# Mutating a minibinder against ribosomal RNA large subunit methyltransferase A

Target, ribosomal RNA large subunit methyltransferase A from Pseudomonadota: MGSNAHLPVQTETLDSVLCMFGFPVVSEFARVLKSGGALLLVEAGPDHLRELREVIYPTLKPERSAEAEVPKGFTYHSSERVSYSLGLNGSKEIADLLAMTPHLYRASAEGRARAATLEMLVVTVDARIVVYTRI

Starting binder: QELSYFRVYIRDRRTGKLLMSLVVISRGRIRPEEVADFAVEFLSPALGIPFRDAKVTPKGDVIEIYVRDDDDERRRR

Predicted structure:
């Protein structure tokens, strides 16, 4: 089980890599993908998790999306936007989702405490999926 | 920050044929079931694979996703 920059995957063996809301490790993604394989990067859109962010932060900033350069060793293929509502039932589901996001680390102790008191929350998933093709 | 990864196999639900082998990477600690749910929502529009009635079978850090498309449903009559 890999939790660092080096994936326990042989060179040029995968059809795709999906990186969800993380820091891309482009050189490893390029290594493990077959030629013609797909790299999918999922980035937060402006409304991503708005309802959770409204609980955590005193002032809501839009999620920022920088124009990304095409990763070395890839060509641009497409972009898609995915938007839907996600129901969270119980404090554990809310905590698990928070842990997938940078908001776990950005929030004050008070913001995290407010989120921990919730028994349910409906959040917005707002994501952009950018697809690149491995050269 | 720690990254979690999962090896994911997407298979035809009717035949078991391997359609795609991939790695899913996510920030932080996350359960395989949660990874599978999010992967299904993101993979369908990006790859054009209809994940209707997808069956997800997590086994540790390996996830198998069984999918079918609309054409397969029409052949069941």
């Amino acid at each position: 089980m890999g939790s660092n920059a080096h994936l326990p995957v042989q060179t040029e063996t995968l059809d795709s890599v999906l990186c969800m809301f993380g820091f891309p490790v482009v050189s490893e993604f390029a290594r493990v993908l077959k030629s013609g394989g797909a790299l999918l990067l999922v980035e937060a859109g402006p409304d991503h998790l708005r309802e959770l962010r409204e609980v955590i932060y005193p002032t809501l900033k839009p999620e920022r999306s920088a124009e990304a350069e095409v990763p070395k060793g890839f060509t641009y293929h497409s972009s898609e936007r995915v938007s839907y509502s996600l129901g969270l039932n119980g404090s554990k589901e809310i905590a698990d989702l928070l842990a997938m996001t940078p908001h776990l680390y950005r929030a004050s102790a008070e913001g995290r405490a407010r989120a921990a008191t919730l028994e349910m929350l409906v959040v917005t998933v707002d994501a952009r999926i950018v697809v690149y093709t491995r050269i | 920050q720690e990254l979690s990864y999962f090896r994911v196999y997407i298979r035809d639900r009717r035949t078991g044929k391997l359609l795609m082998s991939l790695v899913v990477i996510s920030r932080g600690r996350i359960r395989p079931e949660e990874v599978a749910d999010f992967a299904v929502e993101f993979l369908s529009p990006a790859l054009g694979i209809p994940f209707r009635d997808a069956k997800v079978t997590p086994k540790g850090d390996v996830i198998e996703i069984y999918v079918r498309d609309d054409d397969d449903e029409r052949r069941r009559r």

All structures and binding outcomes here were computed, not measured.

## Design 1: Arg7→Trp/Ile25→Leu/Arg27→Trp

Binder Arg7, in the first strand, touched target Leu14. In the second strand, Ile25 lay against target Leu7, Cys19 and Phe29, while Arg27 contacted Met100 and Thr101 and hydrogen-bonded to Phe21's backbone.

The design ranked below the starting binder, the initial reference. Both tryptophans found different partners, and Leu25 lost target Leu7. Arg27's hydrogen bond also disappeared, but no single cause stood out.

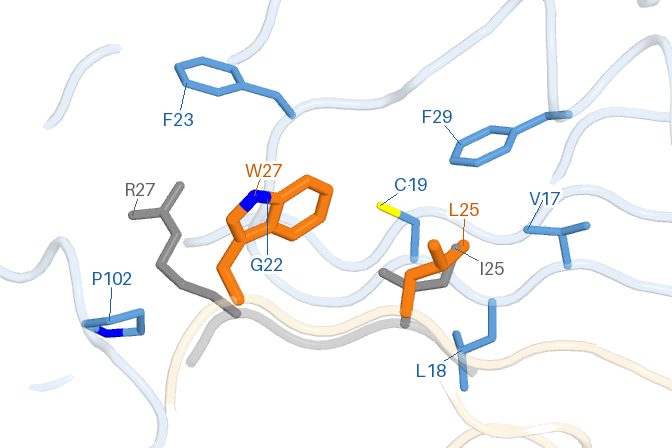
Ile25→Leu and Arg27→Trp, with old side chains gray, new ones orange, and target residues including Cys19, Phe23 and Phe29 blue. Only one of the repeated predictions is pictured each time, with dashes for its possible hydrogen bonds; the description keeps to bonds found in a majority of the models.

## Design 2: Leu3→Phe/Arg27→Trp/Glu41→Arg

Binder Leu3, in the first strand, grazed target Gly2 and Phe23, Arg27 reached Phe21, Met100 and Thr101, and helical Glu41 rested on Tyr84.

These mutations were predicted to be harmless but were not kept. Trp27 moved to target Tyr105 and Arg41 retained Tyr84, suggesting that Arg27's hydrogen bond was dispensable.

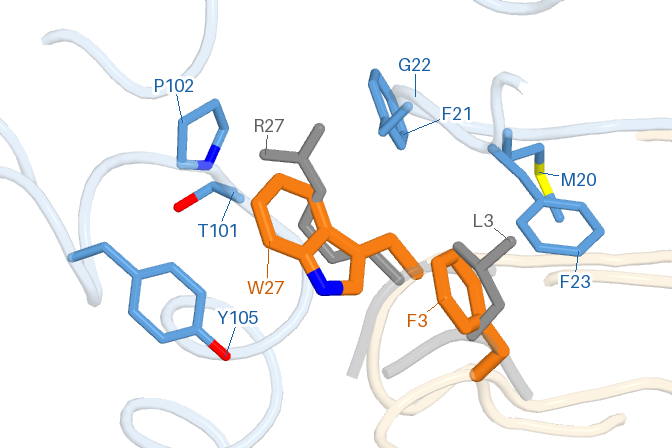
Arg27→Trp and Leu3→Phe near target Phe21, Phe23 and Tyr105.

## Design 3: Phe42→Ile/Asp61→Ile

From the binder's helix, Phe42 covered a hydrophobic target patch including Met20, Phe21, Val42, Val82 and Ile129. Loop residue Asp61 had no lasting partner.

The ranking hardly moved, and the reference stayed. Ile42 retained only target Ile129, and Ile61 made no stable contact. The contacts did not explain why losing so much packing cost so little.

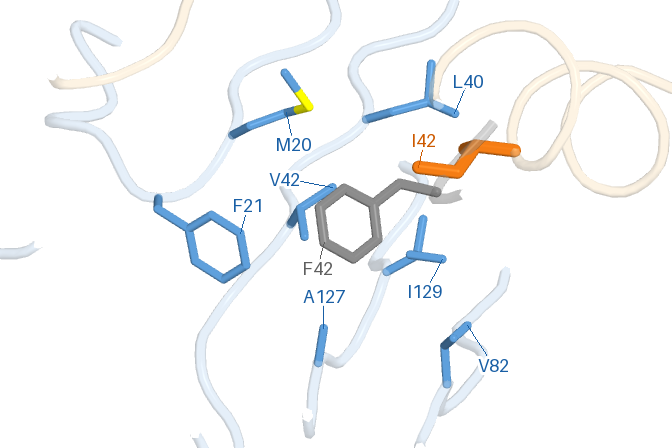
Phe42→Ile amid target Met20, Val42, Val82 and Ile129.

## Design 4: Val24→Ser/Ala39→Tyr/Glu41→Ile

The binder's second-strand Val24 sat on target Leu18 and Met20. In its helix, Ala39 brushed Leu18 and Glu41 met Tyr84.

This combination was predicted to be harmful. Tyr39 leaned on target Leu18, Ile41 switched to Leu86, and Ser24 barely reached its partners. Binder Asp37 also approached target Asp96, so charge repulsion may have contributed.

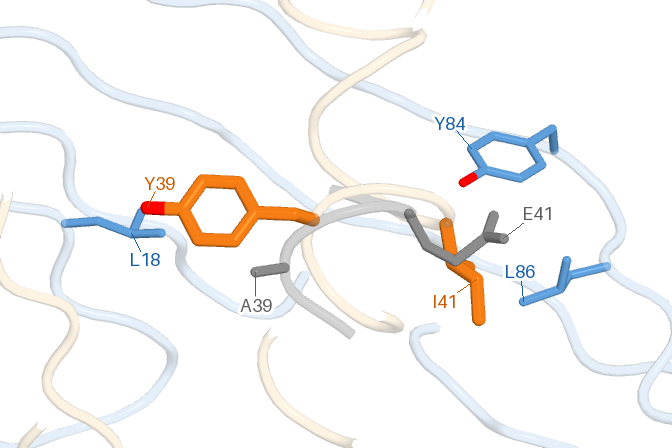
Glu41→Ile and Ala39→Tyr near target Leu18, Tyr84 and Leu86, with the old binder overlaid on the new pose.

## Design 5: Met20→His/Val24→Asp/Ser26→Val

Along the binder's second strand, Met20 skimmed target Asp15 and Ser16, Val24 contacted Leu18 and Met20, and Ser26 grazed Met20 and Met100.

The design ranked level with the reference and was set aside. His20 hydrogen-bonded to target Ser16, and Asp24 kept only Leu18. Val26 took up target Met20, perhaps compensating for that loss.

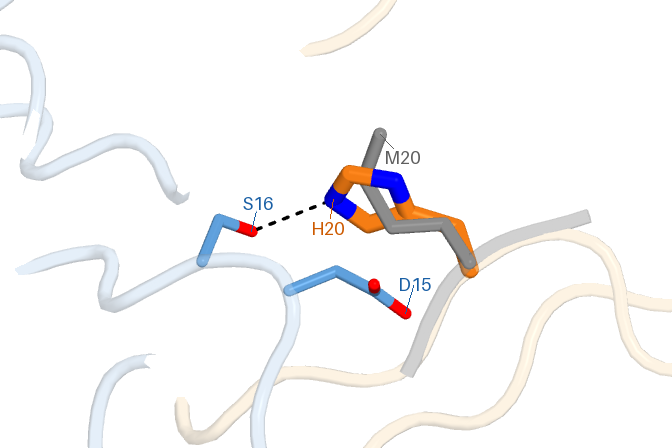
Met20→His beside target Asp15 and Ser16.

## Design 6: Tyr5→Pro/Arg27→Pro/Phe38→Met

Binder Tyr5, in the first strand, touched target Gly2 and Pro8. Arg27 contacted Phe21, Met100 and Thr101, and helical Phe38 lay against Met20, Leu86 and Met100.

Predicted to be helpful, these mutations became the new reference. Pro5 made only light contact, Pro27 kept target Met100, and Met38 kept Met20 and Met100. Since contacts shrank, backbone stiffening by proline or a better fit of flexible methionine may have mattered.

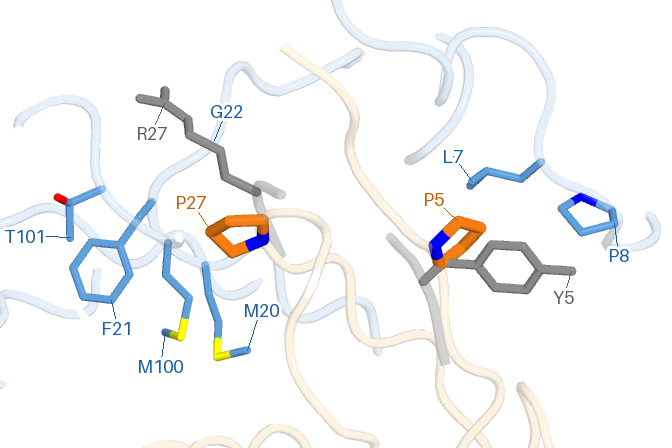
Arg27→Pro and Tyr5→Pro near target Pro8, Phe21 and Met100.

## Design 7: Glu2→Tyr/Leu22→Trp/Ala46→Asn

Binder Glu2 had no lasting partner, second-strand Leu22 rested on target Ser16, and helical Ala46 touched Ile129.

The result ranked lower. Tyr2 remained free, Trp22 stayed on target Ser16, and Asn46 only brushed Val131. Binder Ile30 and Met38 both lost target Met100. Polar asparagine may have suited this hydrophobic surface poorly.

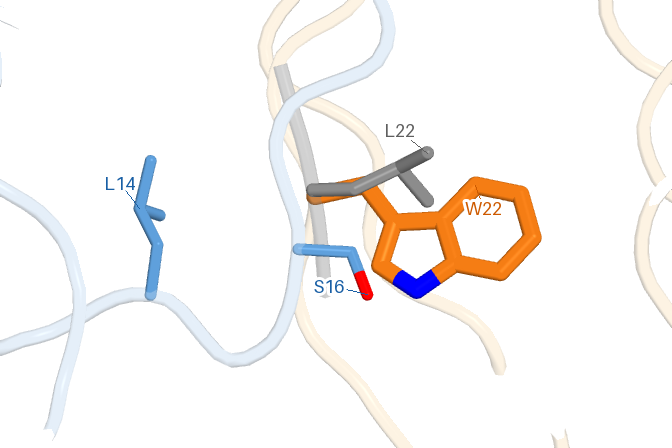
Leu22→Trp beside target Leu14 and Ser16.

## Design 8: Leu22→Gln/Gly28→His/Phe42→Met

Binder Leu22 contacted target Ser16, loop residue Gly28 made no stable contact, and Phe42 filled the hydrophobic patch.

The predicted effect was harmful. Gln22 hydrogen-bonded to target Ser16 and His28 to Met100's backbone, while Met42 retained only Ile129. Ile42 had shed similar packing without a penalty, so that loss alone was an incomplete explanation.

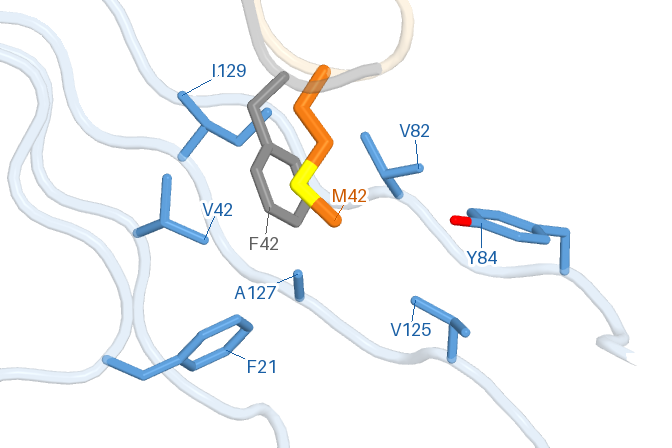
Phe42→Met amid target Phe21, Val42, Val82 and Ile129.

## Design 9: Arg7→Leu/Ile25→Val/Phe42→Val

Binder Arg7 now grazed target Pro8, Ile25 lay on Cys19 and Phe29, and Phe42 occupied its patch.

These changes were predicted to be harmless and were not adopted. Leu7 made only faint contacts. Val25 lost target Cys19 but preserved the backbone hydrogen bonds to Leu18 and Met20, and Val42 reached target Leu18, Val42 and Ile129. Smaller branched side chains apparently sufficed here.

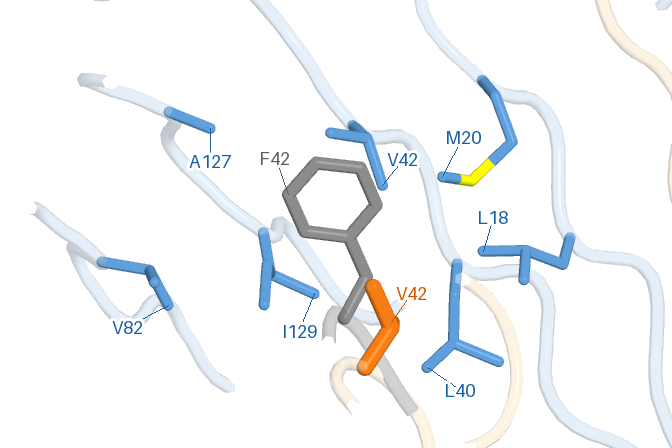
Phe42→Val among target Leu18, Val42 and Ile129.

## Design 10: Gln1→Asn/Leu3→Ser/Arg7→Lys

Near the binder's N-terminus, Gln1 had no steady partner, Leu3 skimmed target Asn4, and Arg7 brushed Pro8.

The ranking was essentially unchanged, as was the reference. Asn1 and Ser3 added nothing new themselves. Lys7 hydrogen-bonded to target Pro8's backbone, though such a peripheral bond probably gained little over bonding to water.

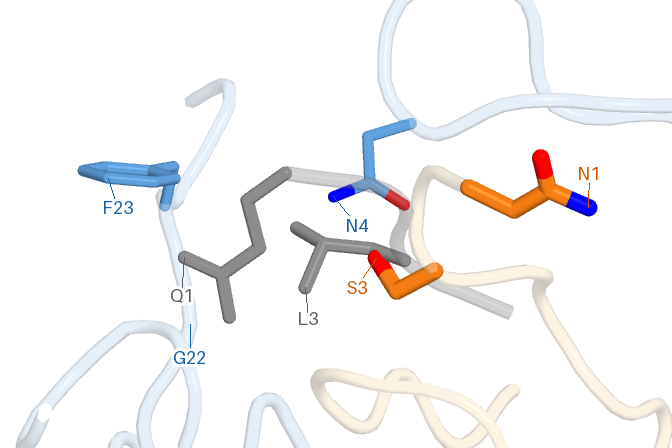
Leu3→Ser and Gln1→Asn near target Asn4, Gly22 and Phe23.

## Design 11: Pro5→Val/Leu22→His/Phe42→Met

Binder Pro5 lightly touched target Leu7 and Pro8, Leu22 met Ser16, and Phe42 spanned the hydrophobic patch.

This design ranked below the reference. Val5 lost contact, His22 hydrogen-bonded to target Ser16, and Met42 kept only Val42 and Ile129. As in Design 8, a polar residue at binder position 22 accompanied Met42, so their effects could not be separated.

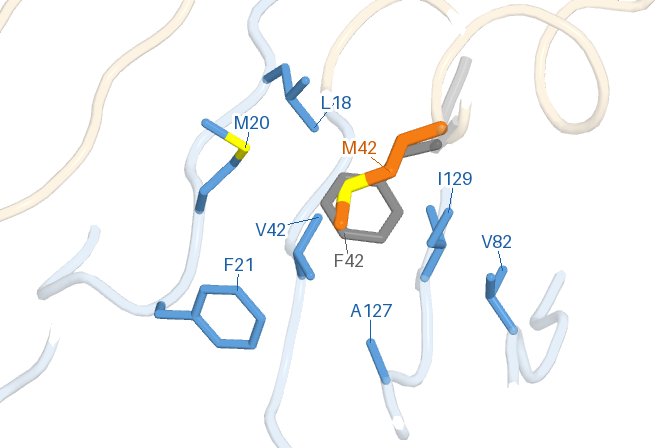
Phe42→Met near target Met20, Val42 and Ile129.

## Design 12: Ile30→Leu/Glu41→Arg

Binder loop residue Ile30 lay on target Met100, and Glu41 on Tyr84.

The pair ranked higher and became the reference. Both kept their partners, and neighboring binder Arg29 settled onto target Ala99 and Met100, although Met38 left Met100. Arg41 had appeared in Design 2 without a net gain, so better seating of the loop was a plausible cause.

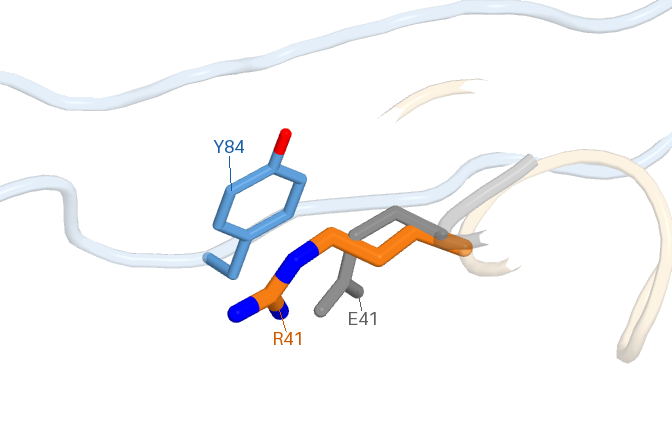
Glu41→Arg beside target Tyr84.

## Design 13: Ser21→Thr/Ile25→Val/Pro45→Ala

Binder Ser21 paired with the backbone of target Asp15 and Ser16, Ile25 contacted Cys19 and Phe29, and helical Pro45 touched Val82.

The mutations proved harmless in the prediction but were not retained. Thr21 traded the Ser16 bond for packing on target Leu14, Val25 kept only its backbone bonds, and Ala45 loosened. New contacts from binder Pro5, Phe42 and Ala46 may have offset the losses.

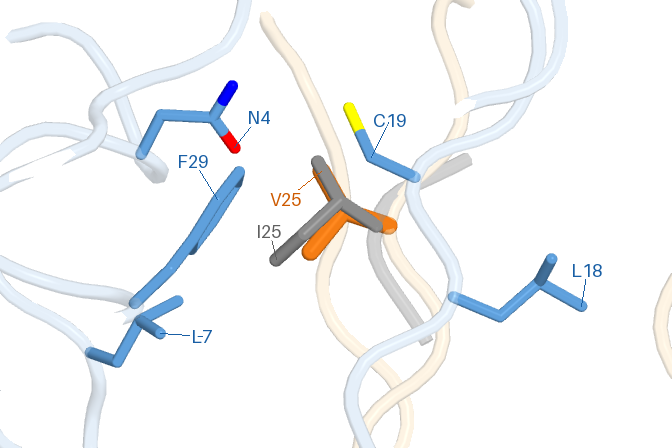
Ile25→Val near target Leu18, Cys19 and Phe29.

## Design 14: Gln1→Arg/Ser26→Ile

Binder Gln1 had no lasting contact, and Ser26 just reached target Met20.

The design ranked far lower. Arg1 grazed target Tyr105 and Ile26 pressed on Met20, while binder Val24 lost Met20 and Arg29 lost Ala99 and Met100. The added bulk may have unseated the loop in this particular sequence.

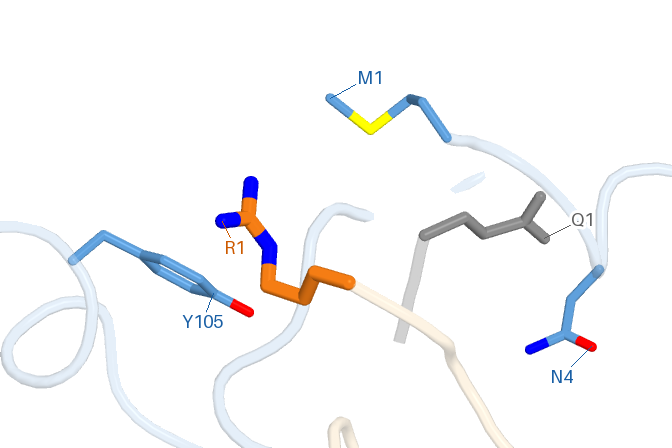
Gln1→Arg near target Met1, Asn4 and Tyr105.

## Design 15: Met38→Arg/Arg41→Glu/Ala46→Lys

On the binder's helix, Met38 contacted target Met20 and Phe21, Arg41 rested on Tyr84, and Ala46 skimmed Leu40, Glu80, Ile129 and Val131.

Together these were predicted to be harmful. Lys46 formed a salt bridge with target Glu80, but Arg38 lost Phe21, Glu41 barely reached Tyr84, and binder Arg29 again left Ala99 and Met100. Placing charges against a largely hydrophobic face may have outweighed the bridge.

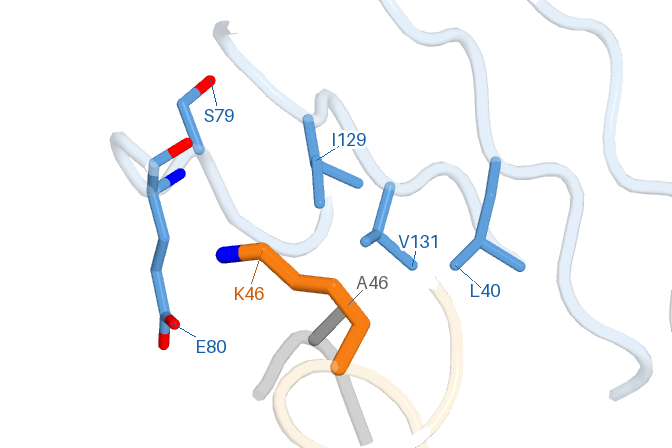
Ala46→Lys near target Leu40, Glu80 and Ile129.

## Design 16: Val23→Ala/Ala39→Thr

Binder Val23 touched target Leu14 and paired with the backbone of Ser16 and Leu18, while Ala39 brushed Leu18 and Met20.

The design ranked alongside the reference without replacing it. Ala23 lost target Leu14 but kept its backbone bonds, which probably mattered more. Thr39 settled on target Leu18, and binder Leu3 gained a backbone bond to target His6.

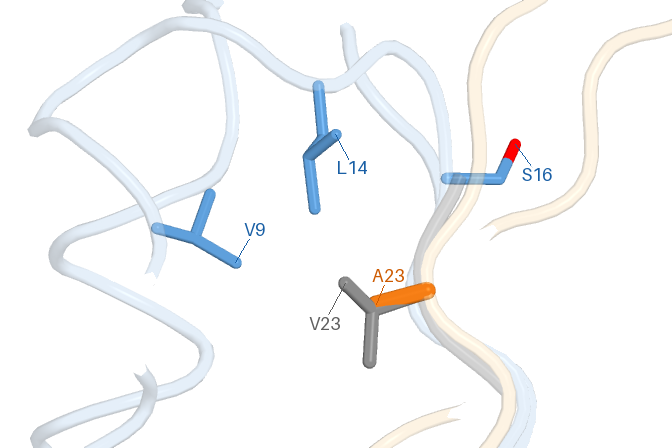
Val23→Ala near target Val9, Leu14 and Ser16.

## Design 17: Leu3→Met/Ile25→Val/Ala46→Gly

Binder Leu3 grazed target Gly22 and Phe23, Ile25 lay on Cys19 and Phe29, and Ala46 skimmed the surface around Ile129.

This set was predicted to be helpful and became the reference. Met3 packed against target Gly22, Val25 added Asn4, and Gly46 stayed in light contact. Binder Phe42 gained target Leu18 and Pro45 gained Glu80, perhaps because glycine let the helix settle. Earlier Val25 designs had shown no net gain.

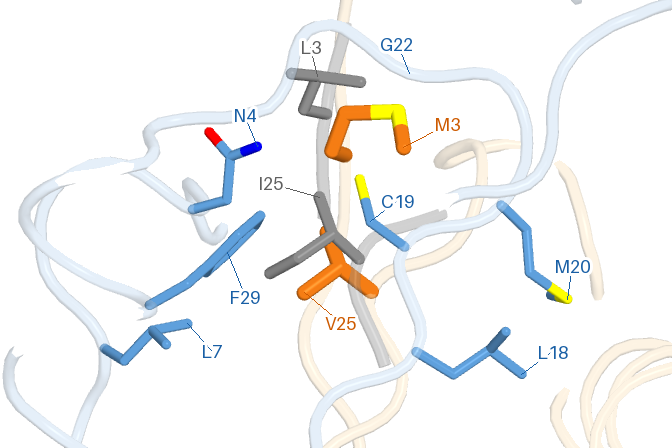
Ile25→Val and Leu3→Met near target Asn4, Cys19, Gly22 and Phe29.

## Design 18: Gln1→Arg/Ser26→Ile/Glu34→Leu

Binder Gln1 and helical Glu34 lacked steady partners, and Ser26 brushed target Met20.

The combination was predicted to be harmless but was not kept. Arg1 reached target Phe23, Ile26 met Met20 and Met100, and Leu34 found Leu86, while Val25 lost its packing. Leu34 or the newer reference may have absorbed the penalty seen in Design 14.

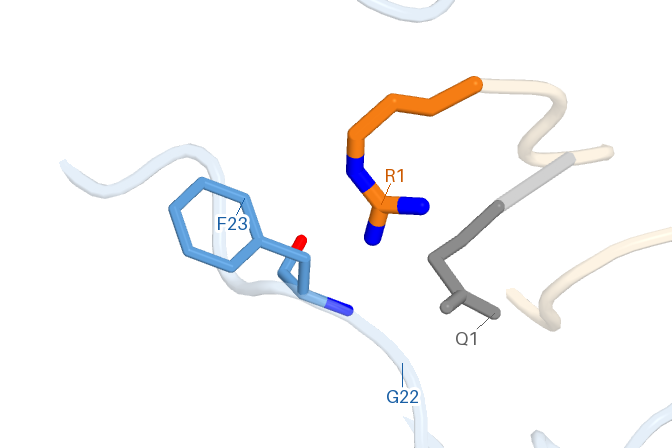
Gln1→Arg near target Gly22 and Phe23, with the old binder overlaid on the new pose.

## What the predictions favor

Design 17 was the best overall, carrying the mutations of Designs 6 and 12 along with its own. It ranked far above the start, with a confidently predicted interface.

Final binder: QEMSPFRVYIRDRRTGKLLMSLVVVSPGRLRPEEVADMAVRFLSPGLGIPFRDAKVTPKGDVIEIYVRDDDDERRRR

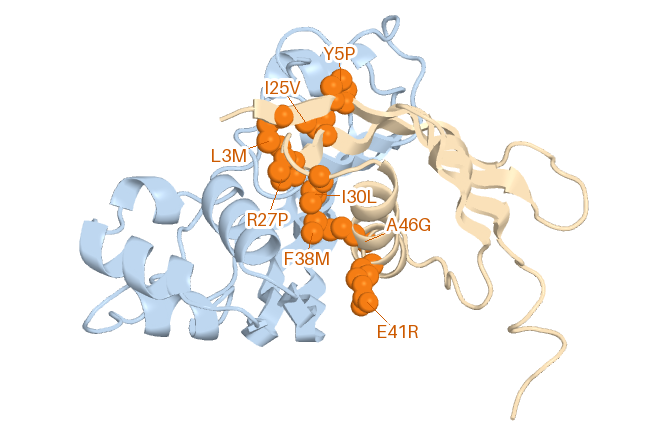
The final complex, with the target pale blue, the binder pale orange and the mutated side chains as orange spheres.

The predictions favor a binder strand whose positions 21, 23 and 25 pair with the target backbone from Asp15 to Met20. Valine suits position 25, facing target Cys19 and Phe29. They also favor a helix presenting Met38, Phe42, Leu43 and Leu47 to the target's hydrophobic face, with Arg41 on target Tyr84 and a very small residue at 46. Isoleucine and valine were tolerated at 42. Between strand and helix, binder Pro27, Arg29 and Leu30 gather around target Met100, with Arg29 forming a salt bridge to Asp96.

The predictions argue against replacing binder Leu22, using methionine at 42, placing large polar residues at 38 or 46, and dislodging Arg29. Because the mutations came in groups, these preferences remain inferences. New hydrogen bonds or salt bridges were no guarantee of better predicted binding.